# Designing a minibinder for a General stress protein 17M-like domain

A surface that mixes hydrophobic and charged side chains poses two problems at once. A binder has to cover the nonpolar groups without crowding them, and it has to offset the cost of displacing water from the charges. The site studied here was such a surface, a largely helical face of a General stress protein 17M-like domain-containing protein from Bacillaceae.

Target sequence: MALQNHPFISADAFVMNKSDVITAVKAYLKHEGYETGSAGEIEGVDLTAANEYHTLFIAAQGNISELEDDLASGNKDDFCKQFVDLLSSHEKNPAKTLVLANPDTPLNRKKTEKIKQALDDLRIVRFWVKEDGSIEWD

Starting binder, 68 residues: SPSGFNYLTRREKRVIVRNLLREFRHLARTDPGNAGRYAREVRALQEEGIELTDEELLEFARIVVEAQ

Folding the sequences together gives this model.
């Protein structure tokens, strides 16, 4: 019997690697009128994007590794590393808008919920990547 | 890759993080304005193999907010 029929167990609906997350974010931002760019030598930032009014520094994570073999369990999620790395890039670039981009899964939502008030106070934007590649942000 | 901290016990790692967060909390009150500097110091610990627990991450995030 599938665990998804059990009312008290939530299962992640999908997985994405980091490259899939970056691709979805690029597509969304291009549609929204941004020019996307490489992070270059900015540690902790995977993607930059800019328009006439804003420059975004984006740290992206997948929930499955591109480099793990196909017999291993799922990707190790490293939200703490993602957050810390993004903040470290801010010190040298204080005028940029910081963005955390992750697959929209219950596990990732739970991790960010623990520090949601801090993220809101720091004005760190969250991009939630859906299975179909669309983006919800908050 | 071997790290200089890979032989530390779990308890020793927690003490190191606790001391660092105490330092940041003090600095946030007395010399605020550089959350990114604190993040770089935490990142250095992570590169040495010392990860923050969920509780420590929450405490760190609160300090960063206070340091604004």
């Amino acid at each position: 019997m599938a665990l998804q029929n059990h009312p008290f167990i939530s299962a992640d609906a999908f997985v994405m690697n980091k490259s899939d997350v970056i691709t979805a974010v690029k597509a969304y931002l291009k549609h929204e009128g941004y020019e996307t760019g490489s992070a270059g030598e900015i540690e902790g930032v995977d993607l930059t994007a800019a328009n006439e009014y804003h420059t975004l520094f984006i740290a992206a994570q997948g929930n499955i590794s591109e480099l793990e073999d196909d017999l291993a369990s799922g990707n190790k999620d490293d939200f703490c590393k993602q957050f810390v790395d993004l903040l470290s890039s801010h010190e040298k670039n204080p005028a940029k808008t910081l963005v955390l981009a992750n697959p929209d899964t219950p596990l990732n939502r739970k991790k960010t919920e623990k520090i949601k008030q801090a993220l809101d106070d720091l004005r760190i934007v969250r991009f939630w990547v859906k299975e179909d590649g669309s983006i919800e942000w908050d | 890759s071997p790290s200089g901290f890979n032989y530390l016990t779990r308890r020793e790692k927690r003490v190191i993080v606790r001391n660092l967060l105490r330092e940041f909390r003090h600095l946030a009150r007395t010399d605020p304005g550089n959350a990114g500097r604190y993040a770089r110091e935490v990142r250095a610990l992570q590169e040495e193999g010392i990860e923050l627990t969920d509780e420590e991450l929450l405490e760190f995030a609160r300090i960063v907010v206070e340091a604004q």

All structures and binding effects described here were predicted by a model, not observed in experiments.

The binder initially met the target through its second and third helices and adjoining loops. Each step mutated the baseline, meaning the best design up to that point, and was judged against it.

## Step 1: R43H and Q68H

Binder Arg43, in helix 2, formed salt bridges with the target's Glu43 and Asp85, while the terminal Gln68 lay against target Leu122. After R43H and Q68H, the predicted affinity was lower.

His43 hydrogen-bonded to Asp85, His68 still touched Leu122, and binder Glu47 gained a salt bridge to target Lys81. A shorter, mostly neutral histidine probably served the acidic pair less well than arginine, though the two mutations were not separated.

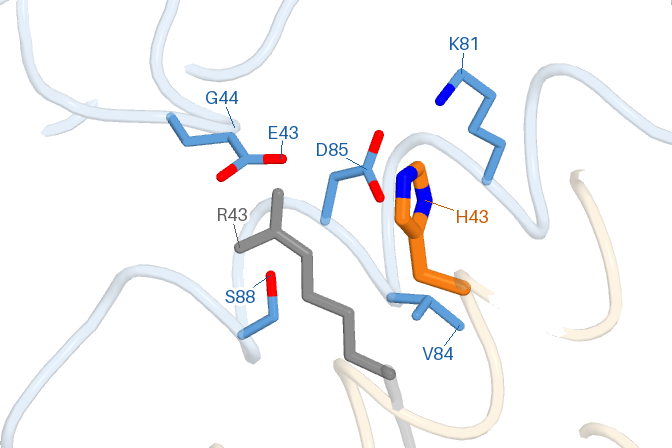
R43H near target Glu43, Asp85 and Ser88, with the old side chain in gray, the new one in orange and target residues in blue. Here and below, any dashes link polar atoms that lie close in one sampled model; only those that persist from model to model count as bonds in the text.

## Step 2: A39S, L52Y, L58F and V64L

Binder Ala39 rested on target Leu87 and Ser88, Leu52 on Cys80, Leu58 on Ile115, and Val64 on Leu87 and Leu122. The variant carrying A39S, L52Y, L58F and V64L was predicted to lose much affinity.

It could not be placed reliably on the target. Every mutation enlarged a contacting side chain, so crowding was a plausible cause.

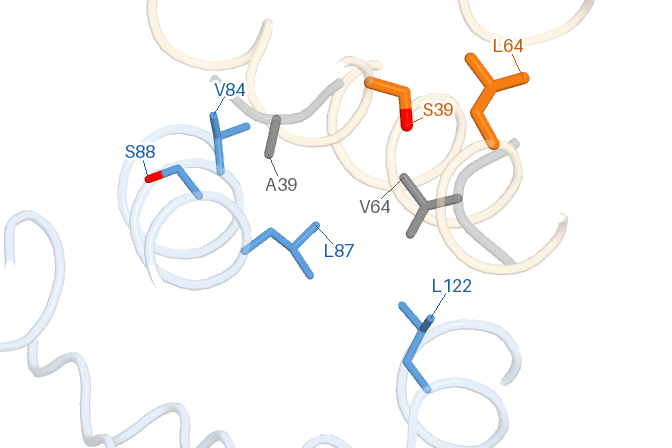
A39S and V64L overlaid on the baseline pose, near target Val84, Leu87, Ser88 and Leu122.

## Step 3: R40E, E51F, L57Y and A61G

Binder Arg40 paired with target Glu91, and loop residue Glu51 had no regular partner. In helix 3, Leu57 touched target Phe79, Cys80 and Phe83, and Ala61 touched Phe83 and Ile115. Given R40E, E51F, L57Y and A61G, the model expected greatly diminished binding.

No dependable complex emerged. Reversing the charge opposite Glu91, adding a hydroxyl to a nonpolar cluster and loosening a helix with glycine could each have contributed.

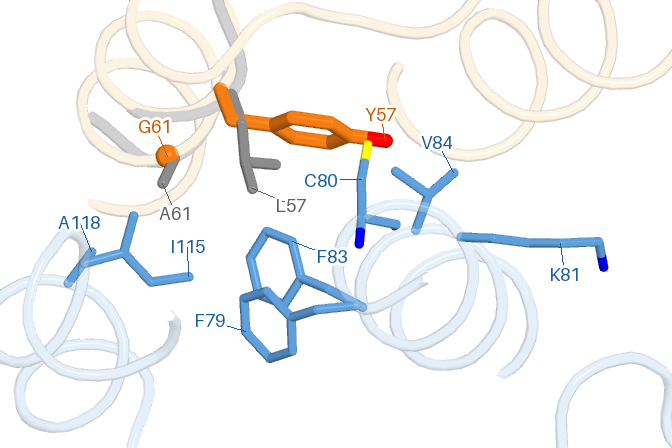
L57Y and A61G overlaid on the baseline pose, near target Phe79, Cys80, Phe83 and Ile115.

## Step 4: R43F and A61Y

Aromatic rings replaced binder Arg43, the partner of target Glu43 and Asp85, and Ala61, which faced Phe83 and Ile115. R43F with A61Y was likely a major setback.

The binding geometry became uncertain. Phenylalanine cannot pair with a carboxylate, and tyrosine may have exceeded the space that alanine filled.

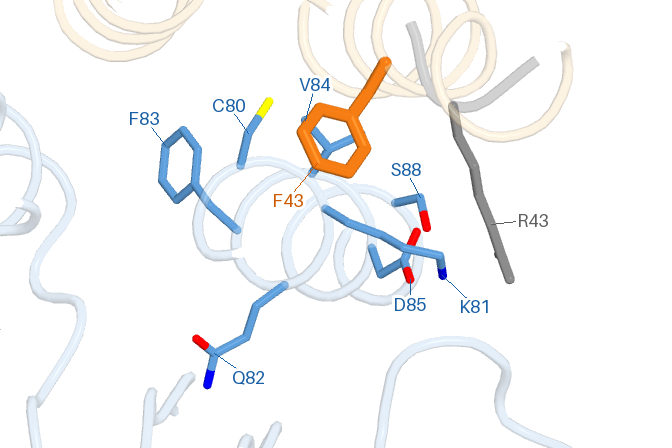
R43F overlaid on the baseline pose, near target Val84, Asp85 and Ser88.

## Step 5: R37A and A39L

In the binder's helix 2, Arg37 only grazed target Glu91, while Ala39 sat against Leu87 and Ser88. With R37A and A39L in place, the target was predicted to be engaged far worse than by the baseline.

The model settled on no clear arrangement. Leucine may have pushed the helices apart, although losing a positive charge near Glu91 could also have mattered.

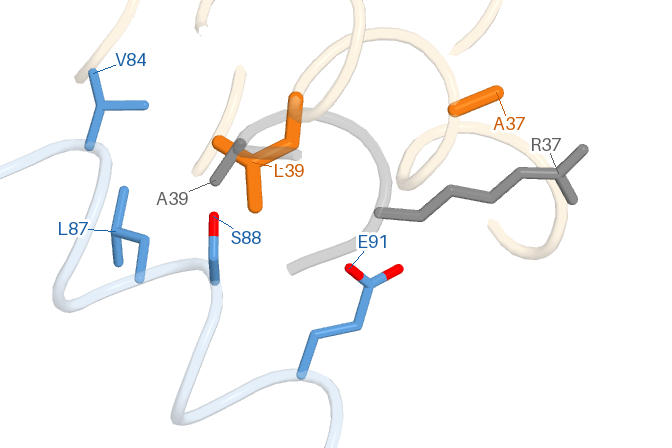
A39L and R37A near target Val84, Leu87, Ser88 and Glu91.

## Step 6: R43Q, E51R, L52F and L58M

These mutations replaced binder Arg43 opposite the target's acidic pair, the unengaged Glu51, Leu52 on target Cys80 and Leu58 on Ile115. The variant's engagement with the target likely faded.

Its placement was doubtful. Glutamine can donate hydrogen bonds but lacks arginine's charge, which offered one explanation among several.

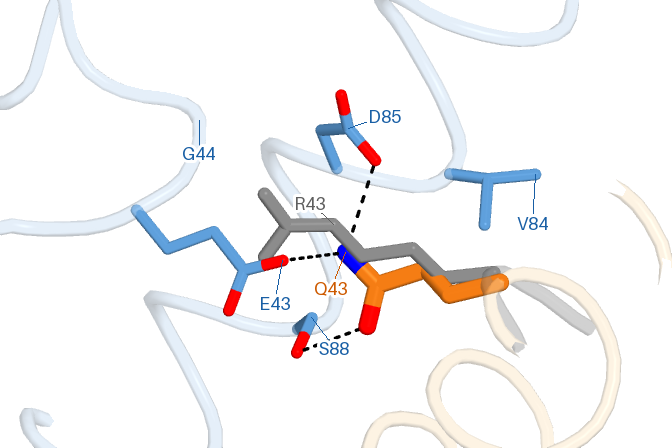
R43Q near target Glu43, Asp85 and Ser88.

## Step 7: R43K, D54E, F60I and V65I

Binder Arg43 paired with target Glu43 and Asp85, and Asp54 with Lys114. Phe60 touched target Phe83, and Val65 touched Ala118, Asp121 and Leu122. After R43K, D54E, F60I and V65I, the predicted affinity was much lower.

No trustworthy structure resulted, although every charge was preserved. Side-chain length and shape therefore seemed to matter too.

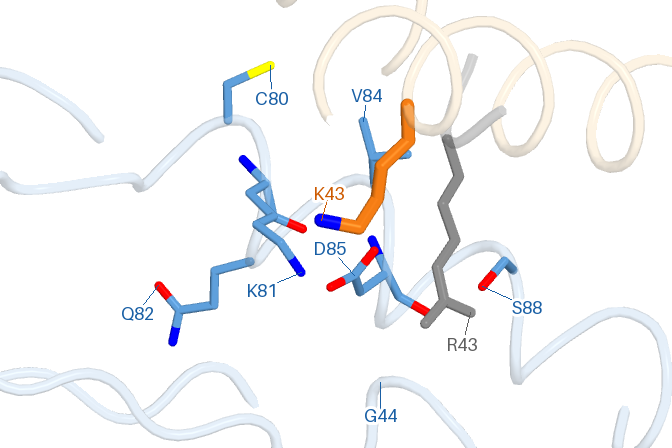
R43K overlaid on the baseline pose, near target Lys81, Val84, Asp85 and Ser88.

## Step 8: R43L, E51Y, D54T and F60M

Binder Arg43 and Asp54 had supplied salt bridges to target Glu43, Asp85 and Lys114, Phe60 had met Phe83, and Glu51 had no lasting contact. The R43L, E51Y, D54T and F60M variant was expected to lose considerable affinity.

The model could not position it with confidence. Removing charge pairing from both helices may have left little to hold them in register.

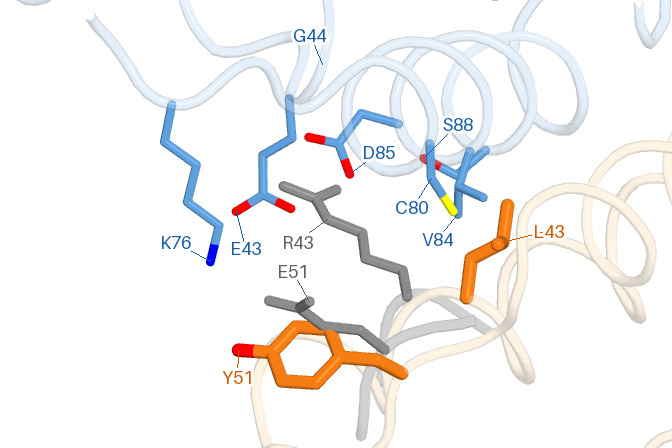
R43L and E51Y overlaid on the baseline pose, near target Glu43, Lys76, Cys80 and Asp85.

## Step 9: R43V

Only binder Arg43, the partner of target Glu43 and Asp85, changed here. Given R43V, the model expected diminished binding.

The complex was poorly defined. This single mutation showed that position 43 mattered in its own right, presumably because short, nonpolar valine offered the carboxylates nothing.

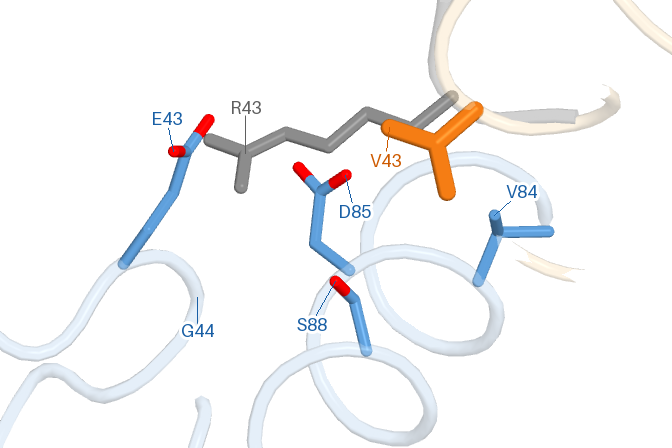
R43V near target Glu43, Val84, Asp85 and Ser88.

## Step 10: L52Q

Binder Leu52, in the loop between helices 2 and 3, leaned on target Cys80. L52Q was likely a severe setback.

No convincing bound structure remained. The polar amide probably suited this nonpolar contact poorly. Leucine may also have supported the binder's own fold, since the effect was large for so modest a contact.

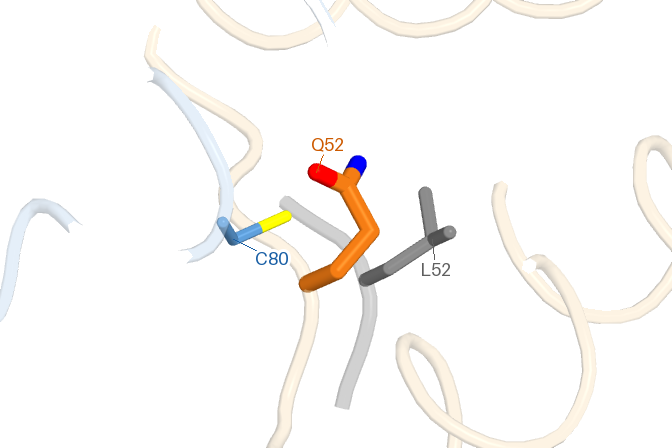
L52Q beside target Cys80.

## Step 11: V15I, G36P, R43E and Q68N

Binder Val15 lay in helix 1 without a consistent target contact, and Gly36 brushed target Leu87, Ser88 and Glu91. Arg43 met the acidic pair, and Gln68 met target Leu122. With V15I, G36P, R43E and Q68N in place, predicted engagement was far worse than for the baseline.

The binder's position was unresolved. Repulsion between the new glutamate and the target's acids was a natural suspect, as was distortion of helix 2 by proline.

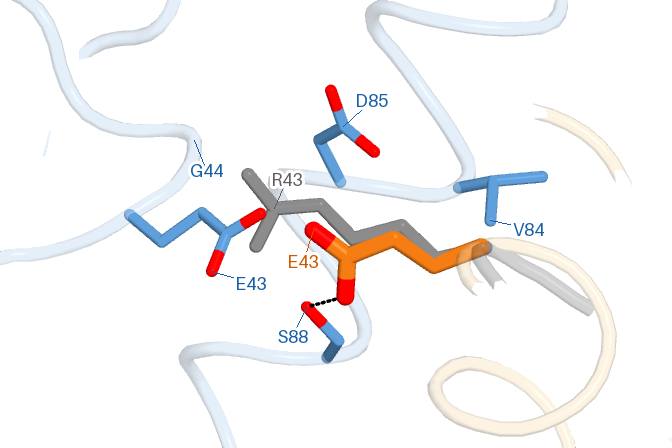
R43E near target Glu43, Asp85 and Ser88.

## Step 12: N34D

Binder Asn34, in the loop before helix 2, had no persistent contact with the target. The N34D variant's engagement likely intensified greatly, and it became the baseline.

Asp34 touched target Glu91 and Lys92, and binder Ala35 reached His90. Binder Arg40 traded its salt bridge with Glu91 for a hydrogen bond to the backbone of target Ser88, while Leu52 and Gln68 lost their contacts. These exchanges did not clearly explain the gain. Aspartate may have stabilized the start of helix 2, where a negative charge is often favorable.

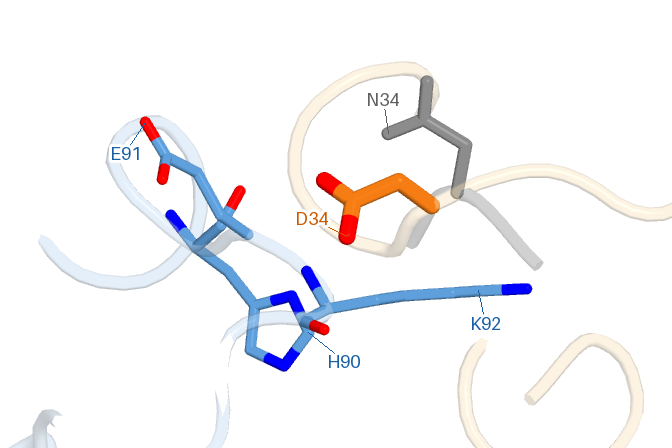
N34D near target His90, Glu91 and Lys92.

## Step 13: D34E, D54T, L58M and V64L

Binder Asp34 touched target Glu91 and Lys92, and Asp54 paired with Lys114 while lying near the like-charged Asp77. Leu58 covered target Ile115, and Val64 covered Leu87 and Leu122. After D34E, D54T, L58M and V64L, the predicted affinity was far lower.

The model gave no reliable complex. Any relief of repulsion from Asp77 was apparently outweighed, perhaps by giving up the Lys114 pairing or adding bulk at position 64.

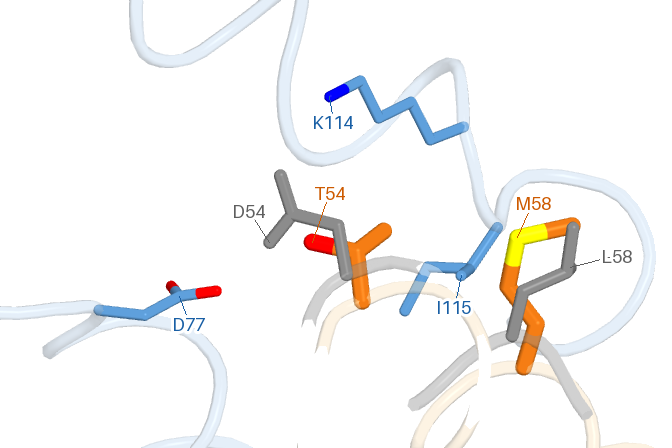
L58M and D54T near target Asp77, Lys114 and Ile115.

## Step 14: E51D and V64A

Binder Glu51 still lacked a stable partner, and Val64 contacted target Leu87 and Leu122. The E51D and V64A variant was predicted to gain affinity, and both mutations were carried forward.

Ala64 kept only the Leu122 contact. Binder Gln68 returned to Leu122 and hydrogen-bonded to the backbone of target Asp121, while Asp34 left Lys92. Asp51 lay near target Asp77, an unpromising pairing of like charges. The smaller alanine may have let helix 3 settle closer, but neither mutation was tested alone.

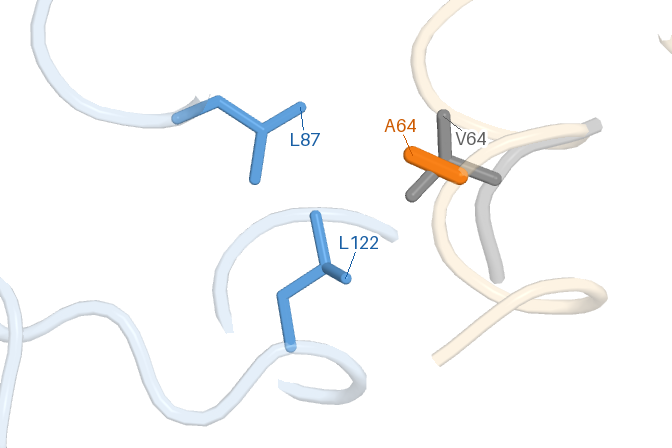
V64A near target Leu87 and Leu122.

## Step 15: F5Y, D34N, Q46M and E48N

Binder Phe5 and Glu48 made no sustained target contacts. Asp34 now hydrogen-bonded to target His90, and Gln46 in helix 2 touched Val84. Given F5Y, D34N, Q46M and E48N, the model expected improved binding, and this variant became the baseline.

Met46 spread across target Cys80, Lys81 and Val84, while Tyr5, Asn34 and Asn48 had no regular partners. Binder Arg37 touched target Glu91, and Arg40 left Ser88 to restore its Glu91 salt bridge. Binder Ala35 lost His90. Flexible, nonpolar methionine plausibly suited its patch better than glutamine, though its share of the gain was unknown. The return to Asn34 showed that the earlier aspartate was dispensable in this new context.

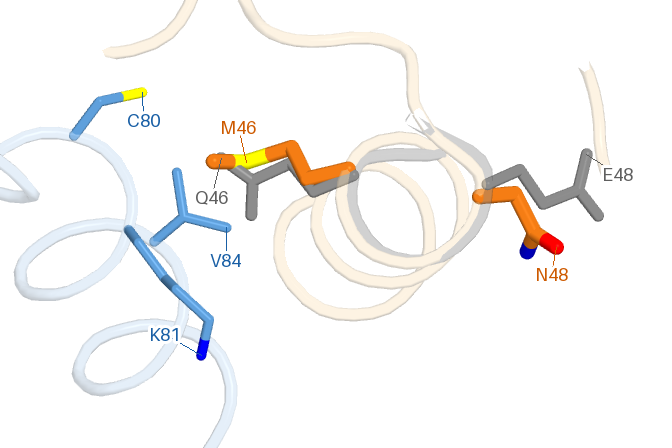
Q46M and E48N near target Cys80, Lys81 and Val84.

## Step 16: R37L, F60L, A61L and Q68N

Binder Arg37 touched target Glu91, Phe60 spanned Phe83, Val84 and Leu87, and Ala61 faced Phe83 and Ile115. Gln68 reached target Leu122 and the Asp121 backbone. R37L, F60L, A61L and Q68N together were likely a large setback.

The bound arrangement was again uncertain. Shrinking position 60 while enlarging its neighbor may have spoiled the fit around Phe83.

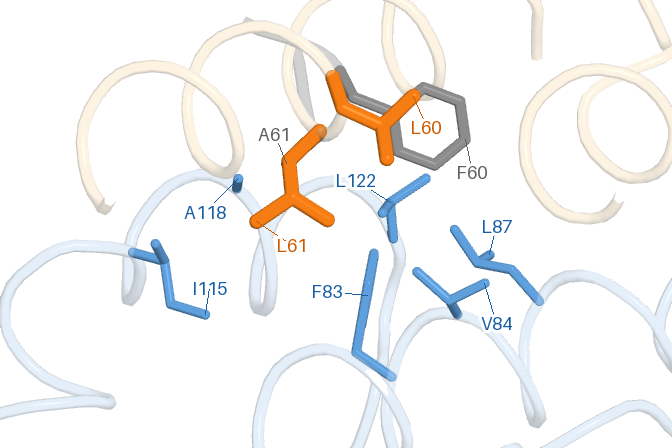
A61L and F60L near target Phe83, Val84, Leu87 and Ile115.

## Step 17: G36D, A39H, R43E and Q68W

Binder Gly36 skimmed the target from Leu87 to Glu91, and Ala39 met Leu87 and Ser88. Arg43 touched target Glu43 and Asp85 and hydrogen-bonded to Ser88, while Gln68 contacted Asp121 and Leu122. With G36D, A39H, R43E and Q68W in place, the target was predicted to be engaged much worse than by the baseline.

Binder Asp36 lay against target Glu91, which Arg37 and Arg40 abandoned, and the new glutamate at 43 faced the acidic pair. His39 kept only Ser88. Trp68 reached target Leu87, His90, Leu98 and Leu122, and Leu57 gained Ile115, but this extra packing apparently could not offset repulsion and lost polar contacts.

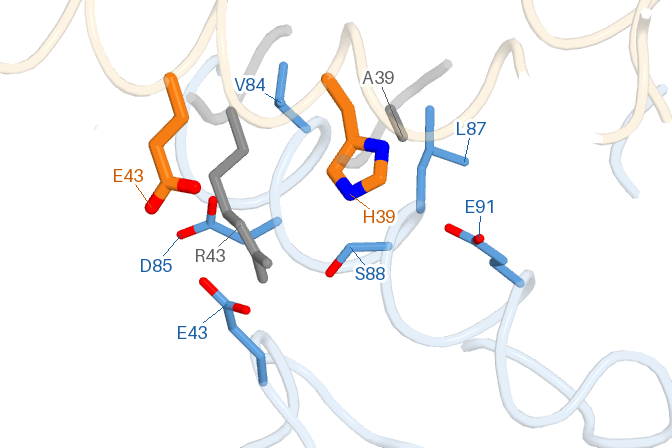
R43E and A39H near target Glu43, Asp85, Leu87 and Ser88.

## Step 18: R37Q and A39M

Binder Arg37 lay against target Glu91, and Ala39 against Leu87 and Ser88. The R37Q and A39M variant's engagement with the target likely faded sharply.

Gln37 found no partner, and Met39 retained only Leu87. Binder Arg40 also lost its packing against Glu91, and Arg43 its hydrogen bond to Ser88. This pattern suggested that methionine displaced helix 2, although the missing charge at 37 could have contributed.

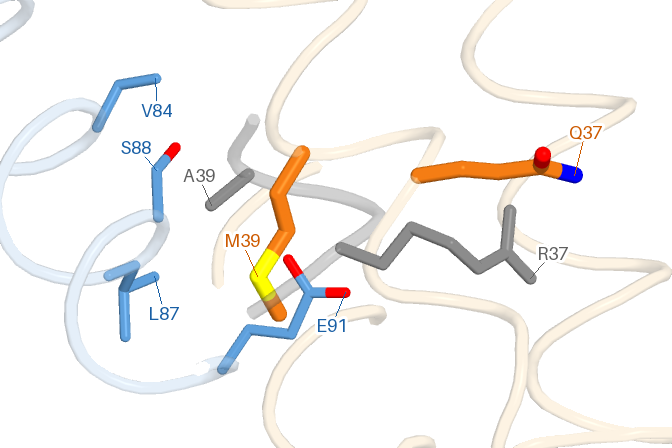
A39M and R37Q near target Val84, Leu87, Ser88 and Glu91.

## Step 19: A64Y

Binder Ala64, late in helix 3, touched target Leu122. After A64Y, the predicted affinity was much lower.

Tyr64 reached Leu87 as well as Leu122. However, binder Arg37 lost target Glu91, and the hydrogen bonds from Arg43 to Ser88 and from Gln68 to Asp121 disappeared. The ring probably acted as a wedge, gaining a local contact at the expense of both helices.

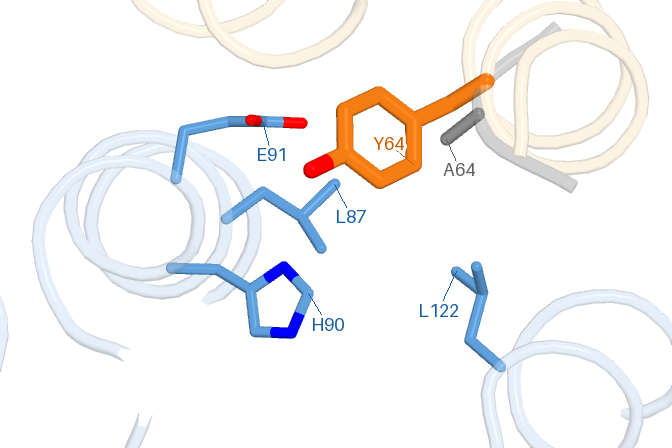
A64Y near target Leu87, His90, Glu91 and Leu122.

## What the target wants from a binder

The best design came from step 15 and differed from the start by F5Y, Q46M, E48N, E51D and V64A. It was predicted to bind far better than the starting design, with a confidently modelled interface.

Final binder: SPSGYNYLTRREKRVIVRNLLREFRHLARTDPGNAGRYAREVRALMENGIDLTDEELLEFARIAVEAQ

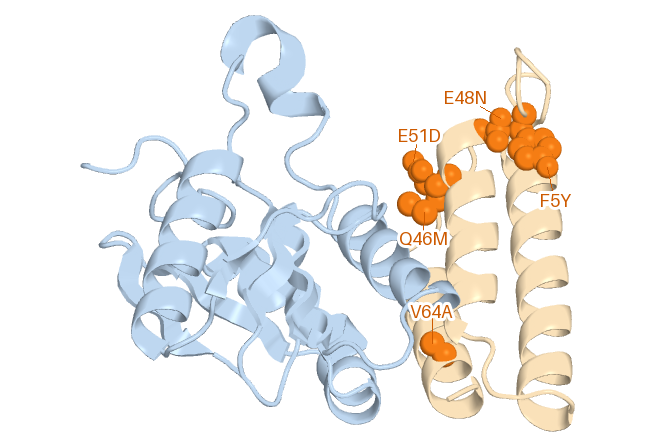
The final complex, with the target in pale blue, the binder in pale orange and side chains that differ from the start as orange spheres.

The predictions favored a closely fitted nonpolar center. Binder Val42, Met46, Leu52, Leu57 and Phe60 covered the target's Phe79, Cys80, Phe83, Val84 and Leu87, while Leu58 and Val65 extended the contact to Ile115, Ala118 and Leu122. Small side chains were favored at binder positions 39, 61 and 64, all alanine in the final design.

Around that center, the model preferred complementary polar groups: binder Arg43 toward target Glu43, Asp85 and Ser88, Arg37 and Arg40 toward Glu91, Asp54 toward Lys114, and Gln68 toward the Asp121 backbone.

The predictions argued most directly against valine at binder position 43, glutamine at 52 and tyrosine at 64, each tested alone. Combined mutations also cautioned against bulk at 39 and 61 and against acids at 36, 40 and 43. A larger side chain appeared useful only where it left the neighboring contacts in place.